# Side-chain substitutions in a minibinder against NudE

The target was the adenosine nucleotide hydrolase NudE from Brevibacillus, possibly a single domain of the full protein. The binder was a helical miniprotein of 65 residues.

Target sequence: MGGERFTAPVTVHIFLRKDNNILLLRRYQTGYEDGNYSVVAGHLDGGEQVIEAAIREAREEAGIILKPDQVTITGIMHRLSNDERIDFFVTATEWSGEIYNAEPHKCDELAWFSIHDLPQNTISYIKKAIELSVSQSDIWFNSYGFDNKEG

Starting binder sequence: NKYSEEKEKIADIIIEILLALNRERKELRKMLKESGNDDEIIKKMIKVLRRKLRGLDKKLMKIMQ

This is the structural model for those sequences.
Amino acid sequence: MGGERFTAPVTVHIFLRKDNNILLLRRYQTGYEDGNYSVVAGHLDGGEQVIEAAIREAREEAGIILKPDQVTITGIMHRLSNDERIDFFVTATEWSGEIYNAEPHKCDELAWFSIHDLPQNTISYIKKAIELSVSQSDIWFNSYGFDNKEG
Amino acid sequence: NKYSEEKEKIADIIIEILLALNRERKELRKMLKESGNDDEIIKKMIKVLRRKLRGLDKKLMKIMQ
């Protein structure tokens, strides 16, 4: 018990949307899910709001500038996988600048995909979050990875 | 209203600065890659620029809240 409390990383995941499409990135040389599709995402650095972290990550990974009022909280996931974490999901449909791969050492493809026809190698919790975002009209919450059927 | 319009103009200026600084960061990262990722001066410049960009993020958050 000592002085140690349970802690978990907090992340933000950004759904950049254009019509029925979503921007995906393929992970490369990161040591985690390499070759599989994710979205623009990263850890909160502490001392920043979720929306602030989303603005920073979108700029750092995709080269675009979001305004705070262009970012909507879409959902929250409590996820158990290799570790336990809290993932915030946000959505933006407008931005300044042109999208480009700003981190080519960690990402080897940045491309638009239909939300109705995601690549087969889309990371499972990302696919779930996209599905919830399409099906839910309000901010959703999901506990992911606590299904003991999977072992 | 006039107050809201002034805040939007300031936000637009911040966005233009963010775009310009981010273009500079893109060029610095290209130069670093061309150096084999070994140029410590370029690495330091990127870190300074990142701090400036994050400072502007905070100003943008404040003005638009």

The site combined a charged helical face of the target, carrying E52, R56, R59 and E60, with neighboring stretches around I65, P68 and Y100. Both binder helices lay against it. All structures and binding effects described here were predicted by computation, and none was measured in a laboratory.

Each trial made one substitution in the baseline, meaning the best design up to that point, and was judged against it.

## Trial 1: R29->Y

R29->Y, in the binder's first helix, was predicted to improve binding. The arginine had only grazed target A102 and H105, whereas the tyrosine packed against H105. An aromatic ring offers histidine a broad, flat surface, which probably suited this loop better than a flexible charged chain. Elsewhere, binder N22 gained hydrogen bonds to the side chain and backbone of target R59, while binder R50 lost its salt bridge to target E60. Y29 was carried forward.

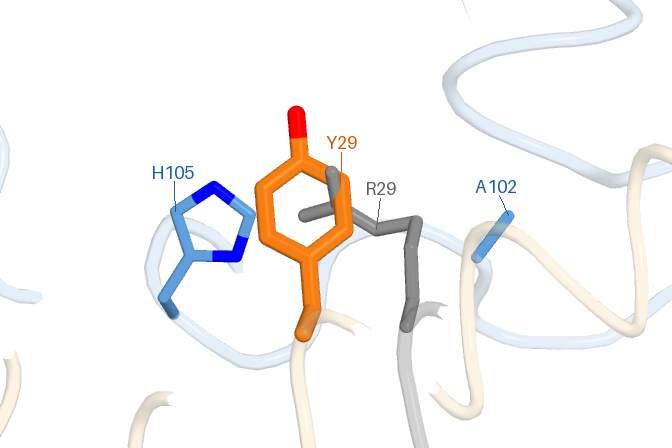
R29->Y beside target A102 and H105, with the old side chain in gray, the new one in orange and target residues in blue. The close-ups each come from a single predicted structure, whose polar contacts are dashed; the text counts only contacts that most of the models share.

## Trial 2: K33->M

K33->M, one turn further along the same helix, scored above the baseline. The lysine had made no stable contact with the target, but methionine settled against target P104 and H105. Its uncharged, pliable chain can cover these rings without burying a charge. That gain apparently outweighed the loss of a salt bridge from binder E8 to target K67 and a hydrogen bond from binder K26 to the backbone of target N101. M33 joined Y29 in the baseline.

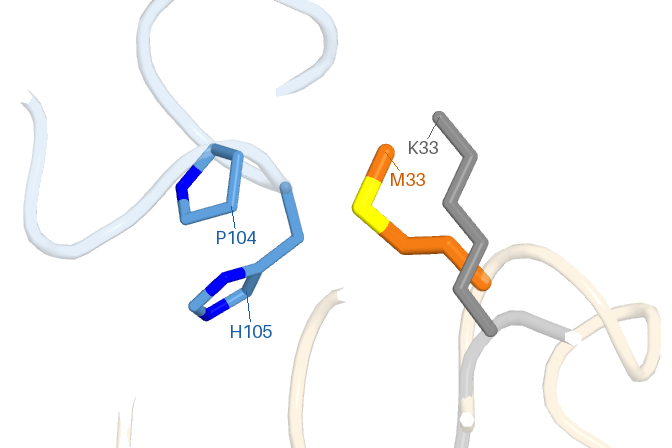
K33->M with target P104 and H105.

## Trial 3: L60->M

In the second helix, L60->M was computed to be strongly unfavorable. Leucine had lightly brushed target I65 and L66, and methionine reached I55, K67 and P68. However, binder L18 and N22 lost their packing and side-chain hydrogen bond, respectively, with target R59. The longer chain may have disturbed the seating of the binder, so added local contact was a poor guide to the whole interface. L60 was kept.

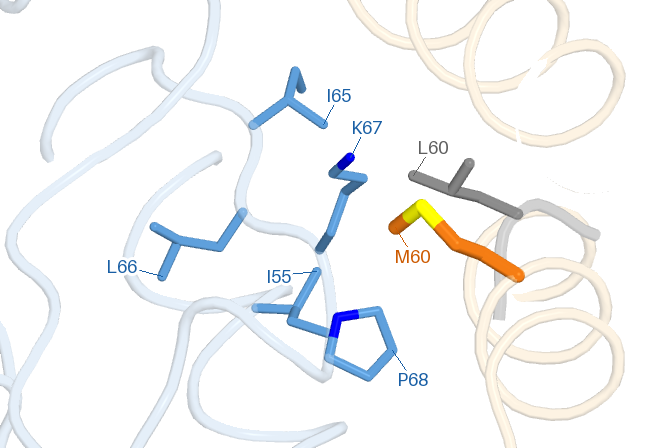
L60->M with target I55, I65, L66, K67 and P68.

## Trial 4: M64->F

M64->F, near the end of the second helix, scored far below the baseline. Methionine had rested on target K67 and P68, and the variant could not be placed reliably on the target. A rigid ring may be unable to follow a surface that methionine can bend around, though there was no dependable structure to confirm this. M64 stayed.

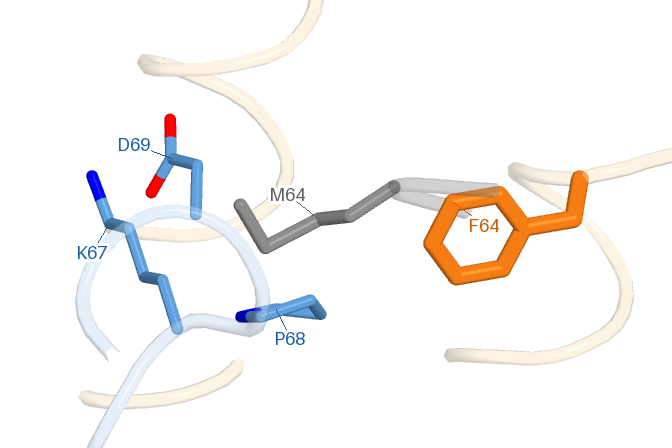
M64->F near target K67, P68 and D69, with the variant laid onto the earlier design's pose.

## Trial 5: R25->E

Reversing a charge in the first helix with R25->E was predicted to impair binding severely. Although close to the positive target R59, the arginine had formed a salt bridge with target E103 and a hydrogen bond to the backbone of E60. Glutamate made only glancing contact with R59. The binder shifted, and its N22 lost its hydrogen bonds to that residue. The nearby acids probably mattered more to the preferred charge than R59 did. R25 was retained.

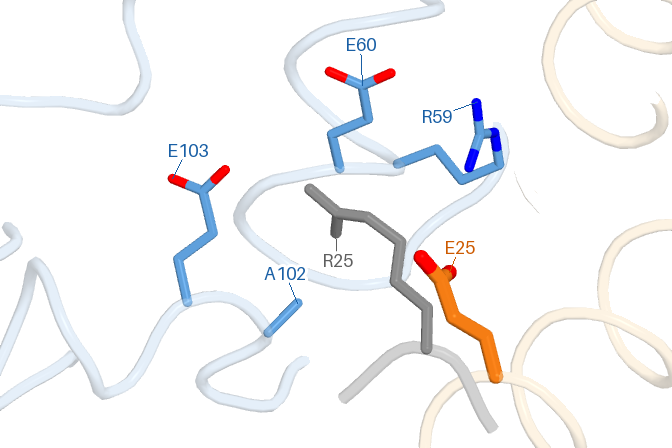
R25->E among target R59, E60, A102 and E103.

## Trial 6: L53->V

L53->V, in the second helix, scored well below the baseline, by a large margin. Both side chains packed against target R59, but the variant lost the hydrogen bond from binder N22 to the R59 side chain. Valine is shorter and less suited to helices than leucine, and it may have supported the arginine less precisely. Leucine remained.

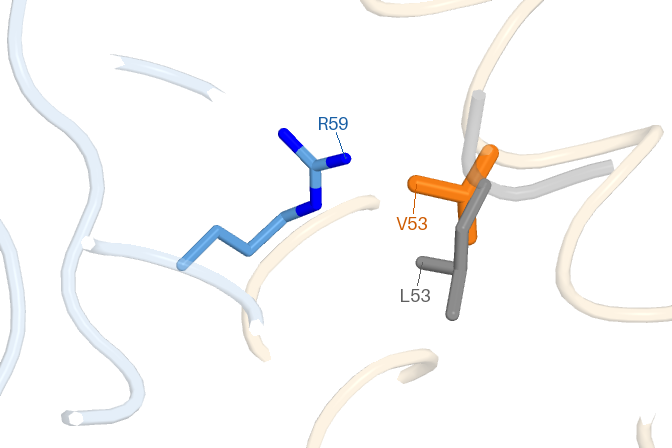
L53->V against target R59.

## Trial 7: R54->A

The neighboring substitution R54->A was computed to be highly unfavorable. This second-helix arginine had formed salt bridges with target D45 and E60 and lain against R56 despite their like charges. Alanine offers neither the charge nor the reach, and the variant had no trustworthy bound arrangement. Losing the salt bridges was a likely cause. The baseline kept R54.

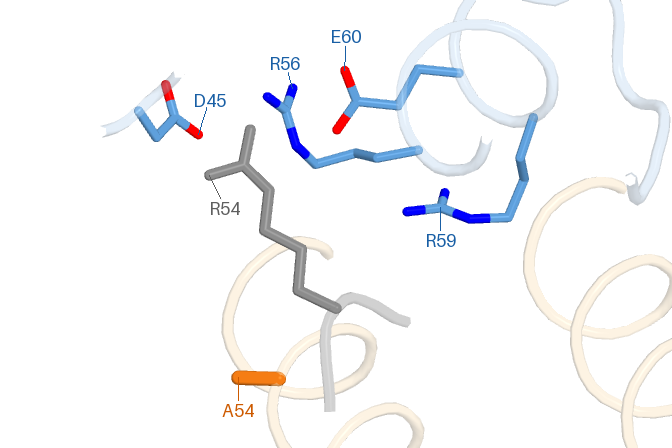
R54->A near target D45, R56, R59 and E60, with the variant superimposed on the earlier design's pose.

## Trial 8: D12->H

D12->H, early in the first helix, was predicted to impair binding. Aspartate had only skimmed target K67, and histidine found no lasting partner. A weak attraction between the acid and the lysine may have been lost, but so little contact did not really explain the result. D12 was left in place.

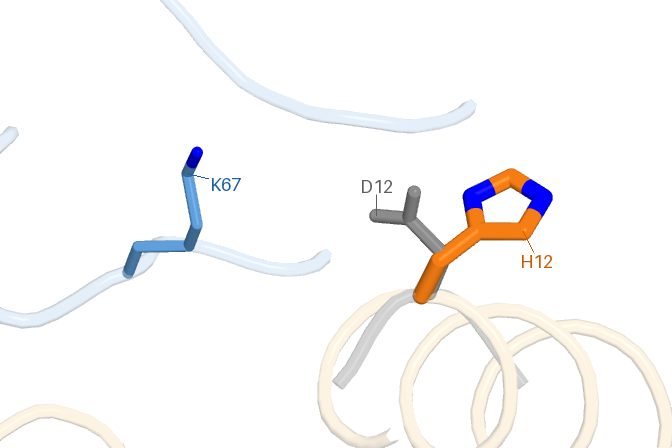
D12->H near target K67.

## Trial 9: Y29->Q

Y29->Q scored far below the baseline. The first-helix tyrosine had by now been packing against both target P104 and H105, whereas glutamine merely approached A102. Binder L18 and N22 also lost interactions with target R59, and new contacts from the second helix did not compensate. Since both arginine and glutamine fared worse than tyrosine, the ring probably mattered more than simply removing a charge. Y29 was kept.

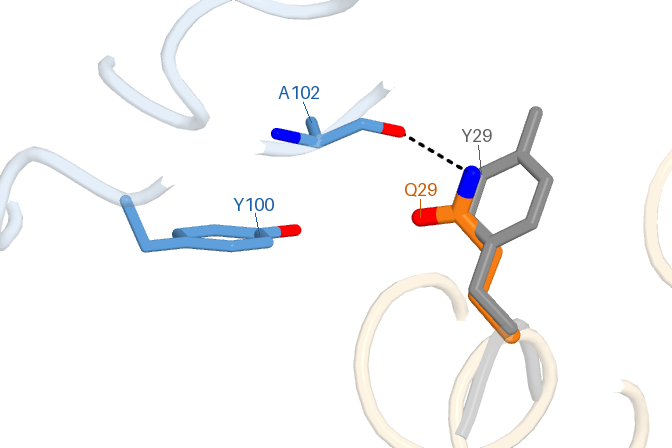
Y29->Q with target Y100 and A102, showing the old binder laid onto the new pose.

## Trial 10: R23->T

Binding was predicted to be greatly impaired by R23->T, in the first helix. The arginine had packed against target Y100, and its backbone had made a hydrogen bond to that residue. The variant's placement was too uncertain to interpret. Threonine has the same backbone groups, so the likelier problems were its short reach toward the ring and its weaker preference for helices. R23 stayed.

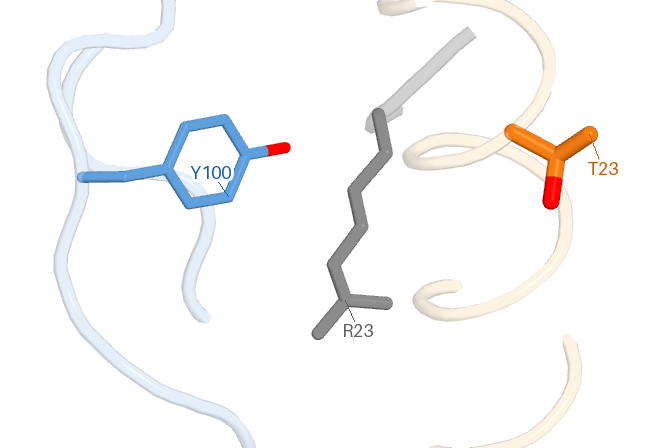
R23->T beside target Y100, with the variant placed on the earlier design's pose.

## Trial 11: L18->F

L18->F was computed to be very unfavorable. From the first helix, leucine had fitted against target R59 and I65, but no convincing complex emerged with phenylalanine. Both side chains are hydrophobic, which suggested that the wider, stiffer ring was too much for the available space. L18 was retained.

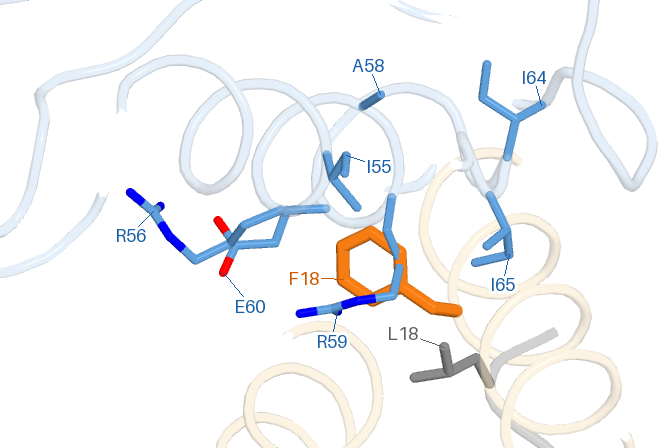
L18->F near target I55, R56, R59, E60 and I65, with the variant overlaid on the earlier design's pose.

## Trial 12: L53->M

L53->M also scored far below the baseline. Like leucine, methionine packed against target R59 from the second helix. Yet binder N22 lost its hydrogen bond to the R59 side chain, and the backbones of binder N22 and R23 lost theirs to target Y100. New salt bridges from binder R50 and R54 did not make up the difference. With both a shorter and a longer hydrophobic residue faring poorly, leucine's particular shape seemed to matter, and it was kept.

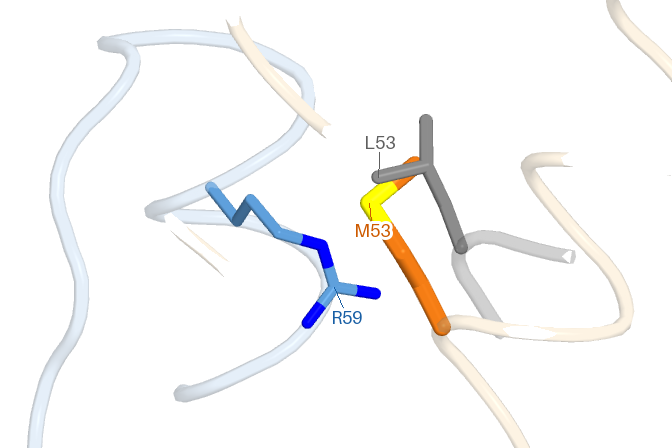
L53->M against target R59.

## Trial 13: R25->K

R25->K scored about level with the baseline. Lysine made only faint contact with target R59, E60, A102 and E103, giving up arginine's salt bridge and hydrogen bond. Those specific bonds were therefore apparently dispensable. Taken with the glutamate result, this suggested that the first helix benefited from a positive charge here, or at least from avoiding a negative one. With no clear gain, R25 remained.

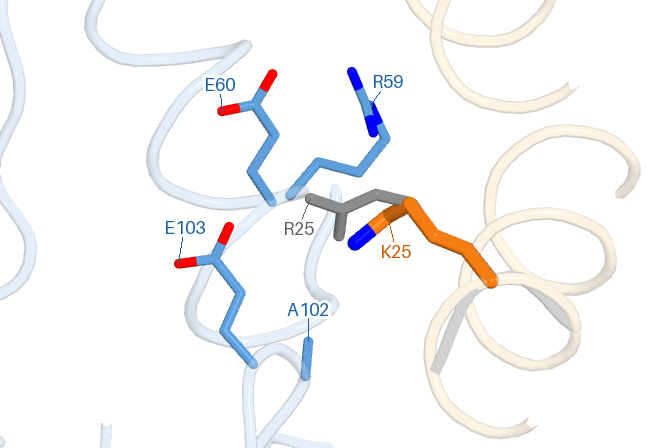
R25->K among target R59, E60, A102 and E103.

## Trial 14: R54->K

The same exchange in the second helix, R54->K, was predicted to impair binding. Lysine preserved the salt bridge to target D45 and the packing on R56, but lost the bridge to E60, which binder R50 picked up. Arginine's broad guanidinium group can span separate acids more readily than lysine's single amine. That would explain why lysine fell short, while its charge would explain why it cost less than alanine. R54 was retained.

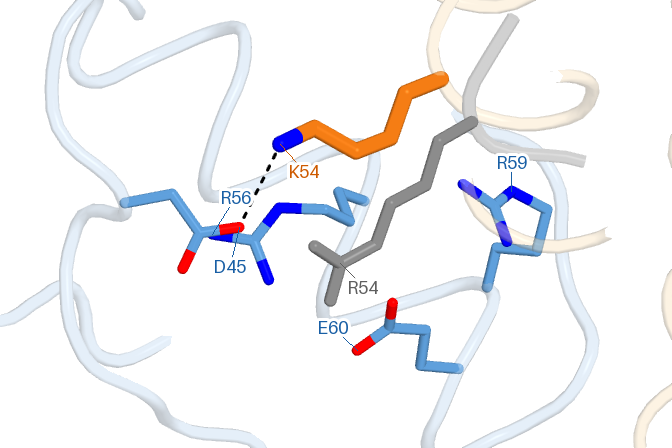
R54->K with target D45, R56, R59 and E60.

## Trial 15: D57->G

D57->G, in the second helix, was computed to be strongly unfavorable. Aspartate had formed a salt bridge with target R59, which glycine hardly contacted. Binder L18 and N22 lost interactions with R59 too, and N22 moved toward target G63. The acid probably helped hold the arginine where its other partners could reach it, and glycine may also have loosened the helix. D57 stayed.

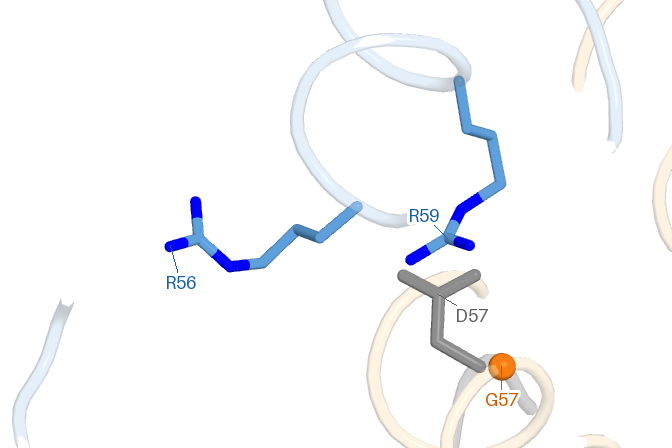
D57->G near target R56 and R59.

## Trial 16: N22->G

N22->G scored far below the baseline. This first-helix asparagine had packed against target R59 and hydrogen-bonded to its side chain, its backbone and target Y100, linking separate parts of the site. With glycine, the prediction gave no reliable binding position. Removing the amide, which both donates and accepts hydrogen bonds, was a plausible cause, as was the added backbone flexibility. N22 was kept.

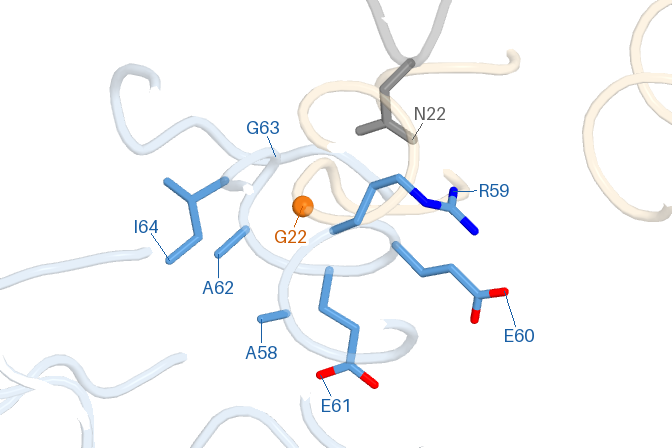
N22->G near target residues A58 through I64, with the variant laid onto the earlier design's pose.

## Trial 17: D57->Y

D57->Y was predicted to impair binding, though less than glycine had at this position. Tyrosine packed against target I55 and I65 and made a hydrogen bond to the backbone of L66. The salt bridge to target R59 was gone, however, and binder L18 and N22 again lost interactions with that arginine. The ring's new contacts seemed to repay only part of the cost of removing the acid. D57 remained.

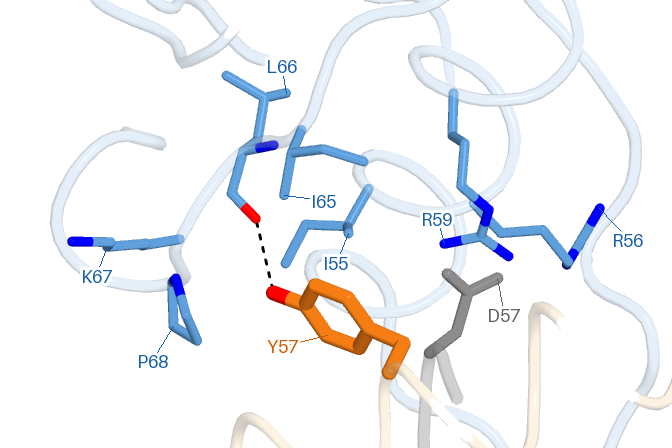
D57->Y with target I55, R56, R59 and I65 through P68.

## Trial 18: L53->Q

L53->Q was computed to be highly unfavorable. Glutamine kept the packing against target R59 and added a hydrogen bond to it. Meanwhile, binder L18 lost contact with R59, and binder N22 exchanged its bond to the R59 backbone for one to target G63. Every replacement at position 53 had thus touched R59 while disturbing its other partners, consistent with leucine helping to position it. L53 was retained.

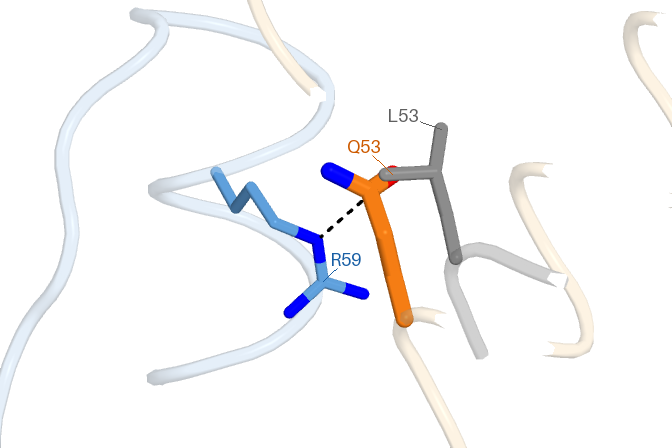
L53->Q against target R59.

## Trial 19: M61->W

M61->W, late in the second helix, scored above the baseline. Methionine had packed against target E52 and P68. Tryptophan kept those contacts and extended to Q49, I51 and I55, so its large ring probably covered this partly hydrophobic patch more completely. Binder I15 lost contact with target K67, but binder K26 regained its hydrogen bond to the backbone of target N101, and the interactions around target R59 survived. W61 was carried forward.

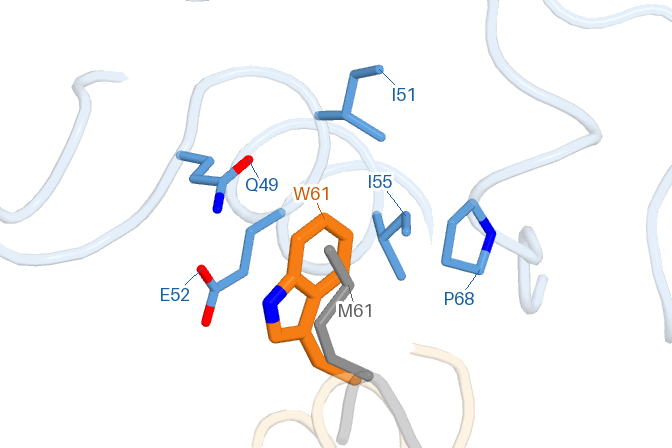
M61->W with target Q49, I51, E52, I55 and P68.

## The final design

The best design combined R29->Y/K33->M/M61->W. It scored far above the starting binder, and its interface was predicted with confidence.

Final binder sequence: NKYSEEKEKIADIIIEILLALNRERKELYKMLMESGNDDEIIKKMIKVLRRKLRGLDKKLWKIMQ

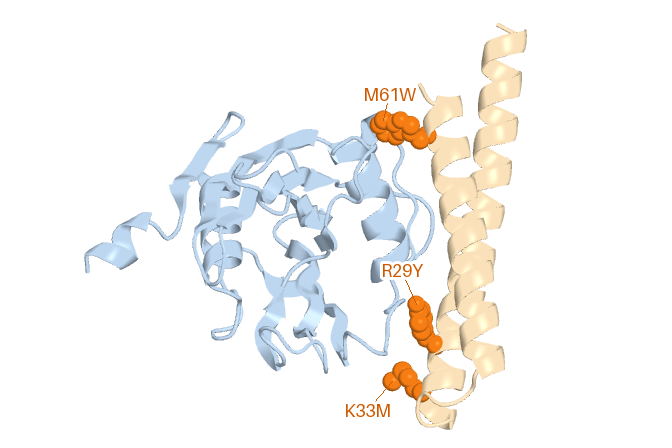
The whole final complex, with the target in pale blue, the binder in pale orange and the side chains that differ from the start as orange spheres.

## What this target wants from a binder

The predictions favored a precise fit around target R59. On the binder, this meant leucines at 18 and 53 for packing, asparagine at 22 for hydrogen bonds and aspartate at 57 for a salt bridge. Binder R23 added packing on target Y100. Arginine was preferred at binder position 54, between target D45 and E60, while either arginine or lysine served at 25.

The predicted gains came from nonpolar surface at the edges of this core: tyrosine at binder position 29 and methionine at 33 against target P104 and H105, and tryptophan at 61 over target I51, I55 and P68. Nearby, the binder did best keeping L60 and the flexible M64, and D12 was preferred to histidine for unclear reasons.

The predictions argued against phenylalanine at binder positions 18 and 64, an acid at 25, and trimming back the side chains at 22, 23, 54 or 57. They also disfavored new local contacts that came at the expense of the network around target R59.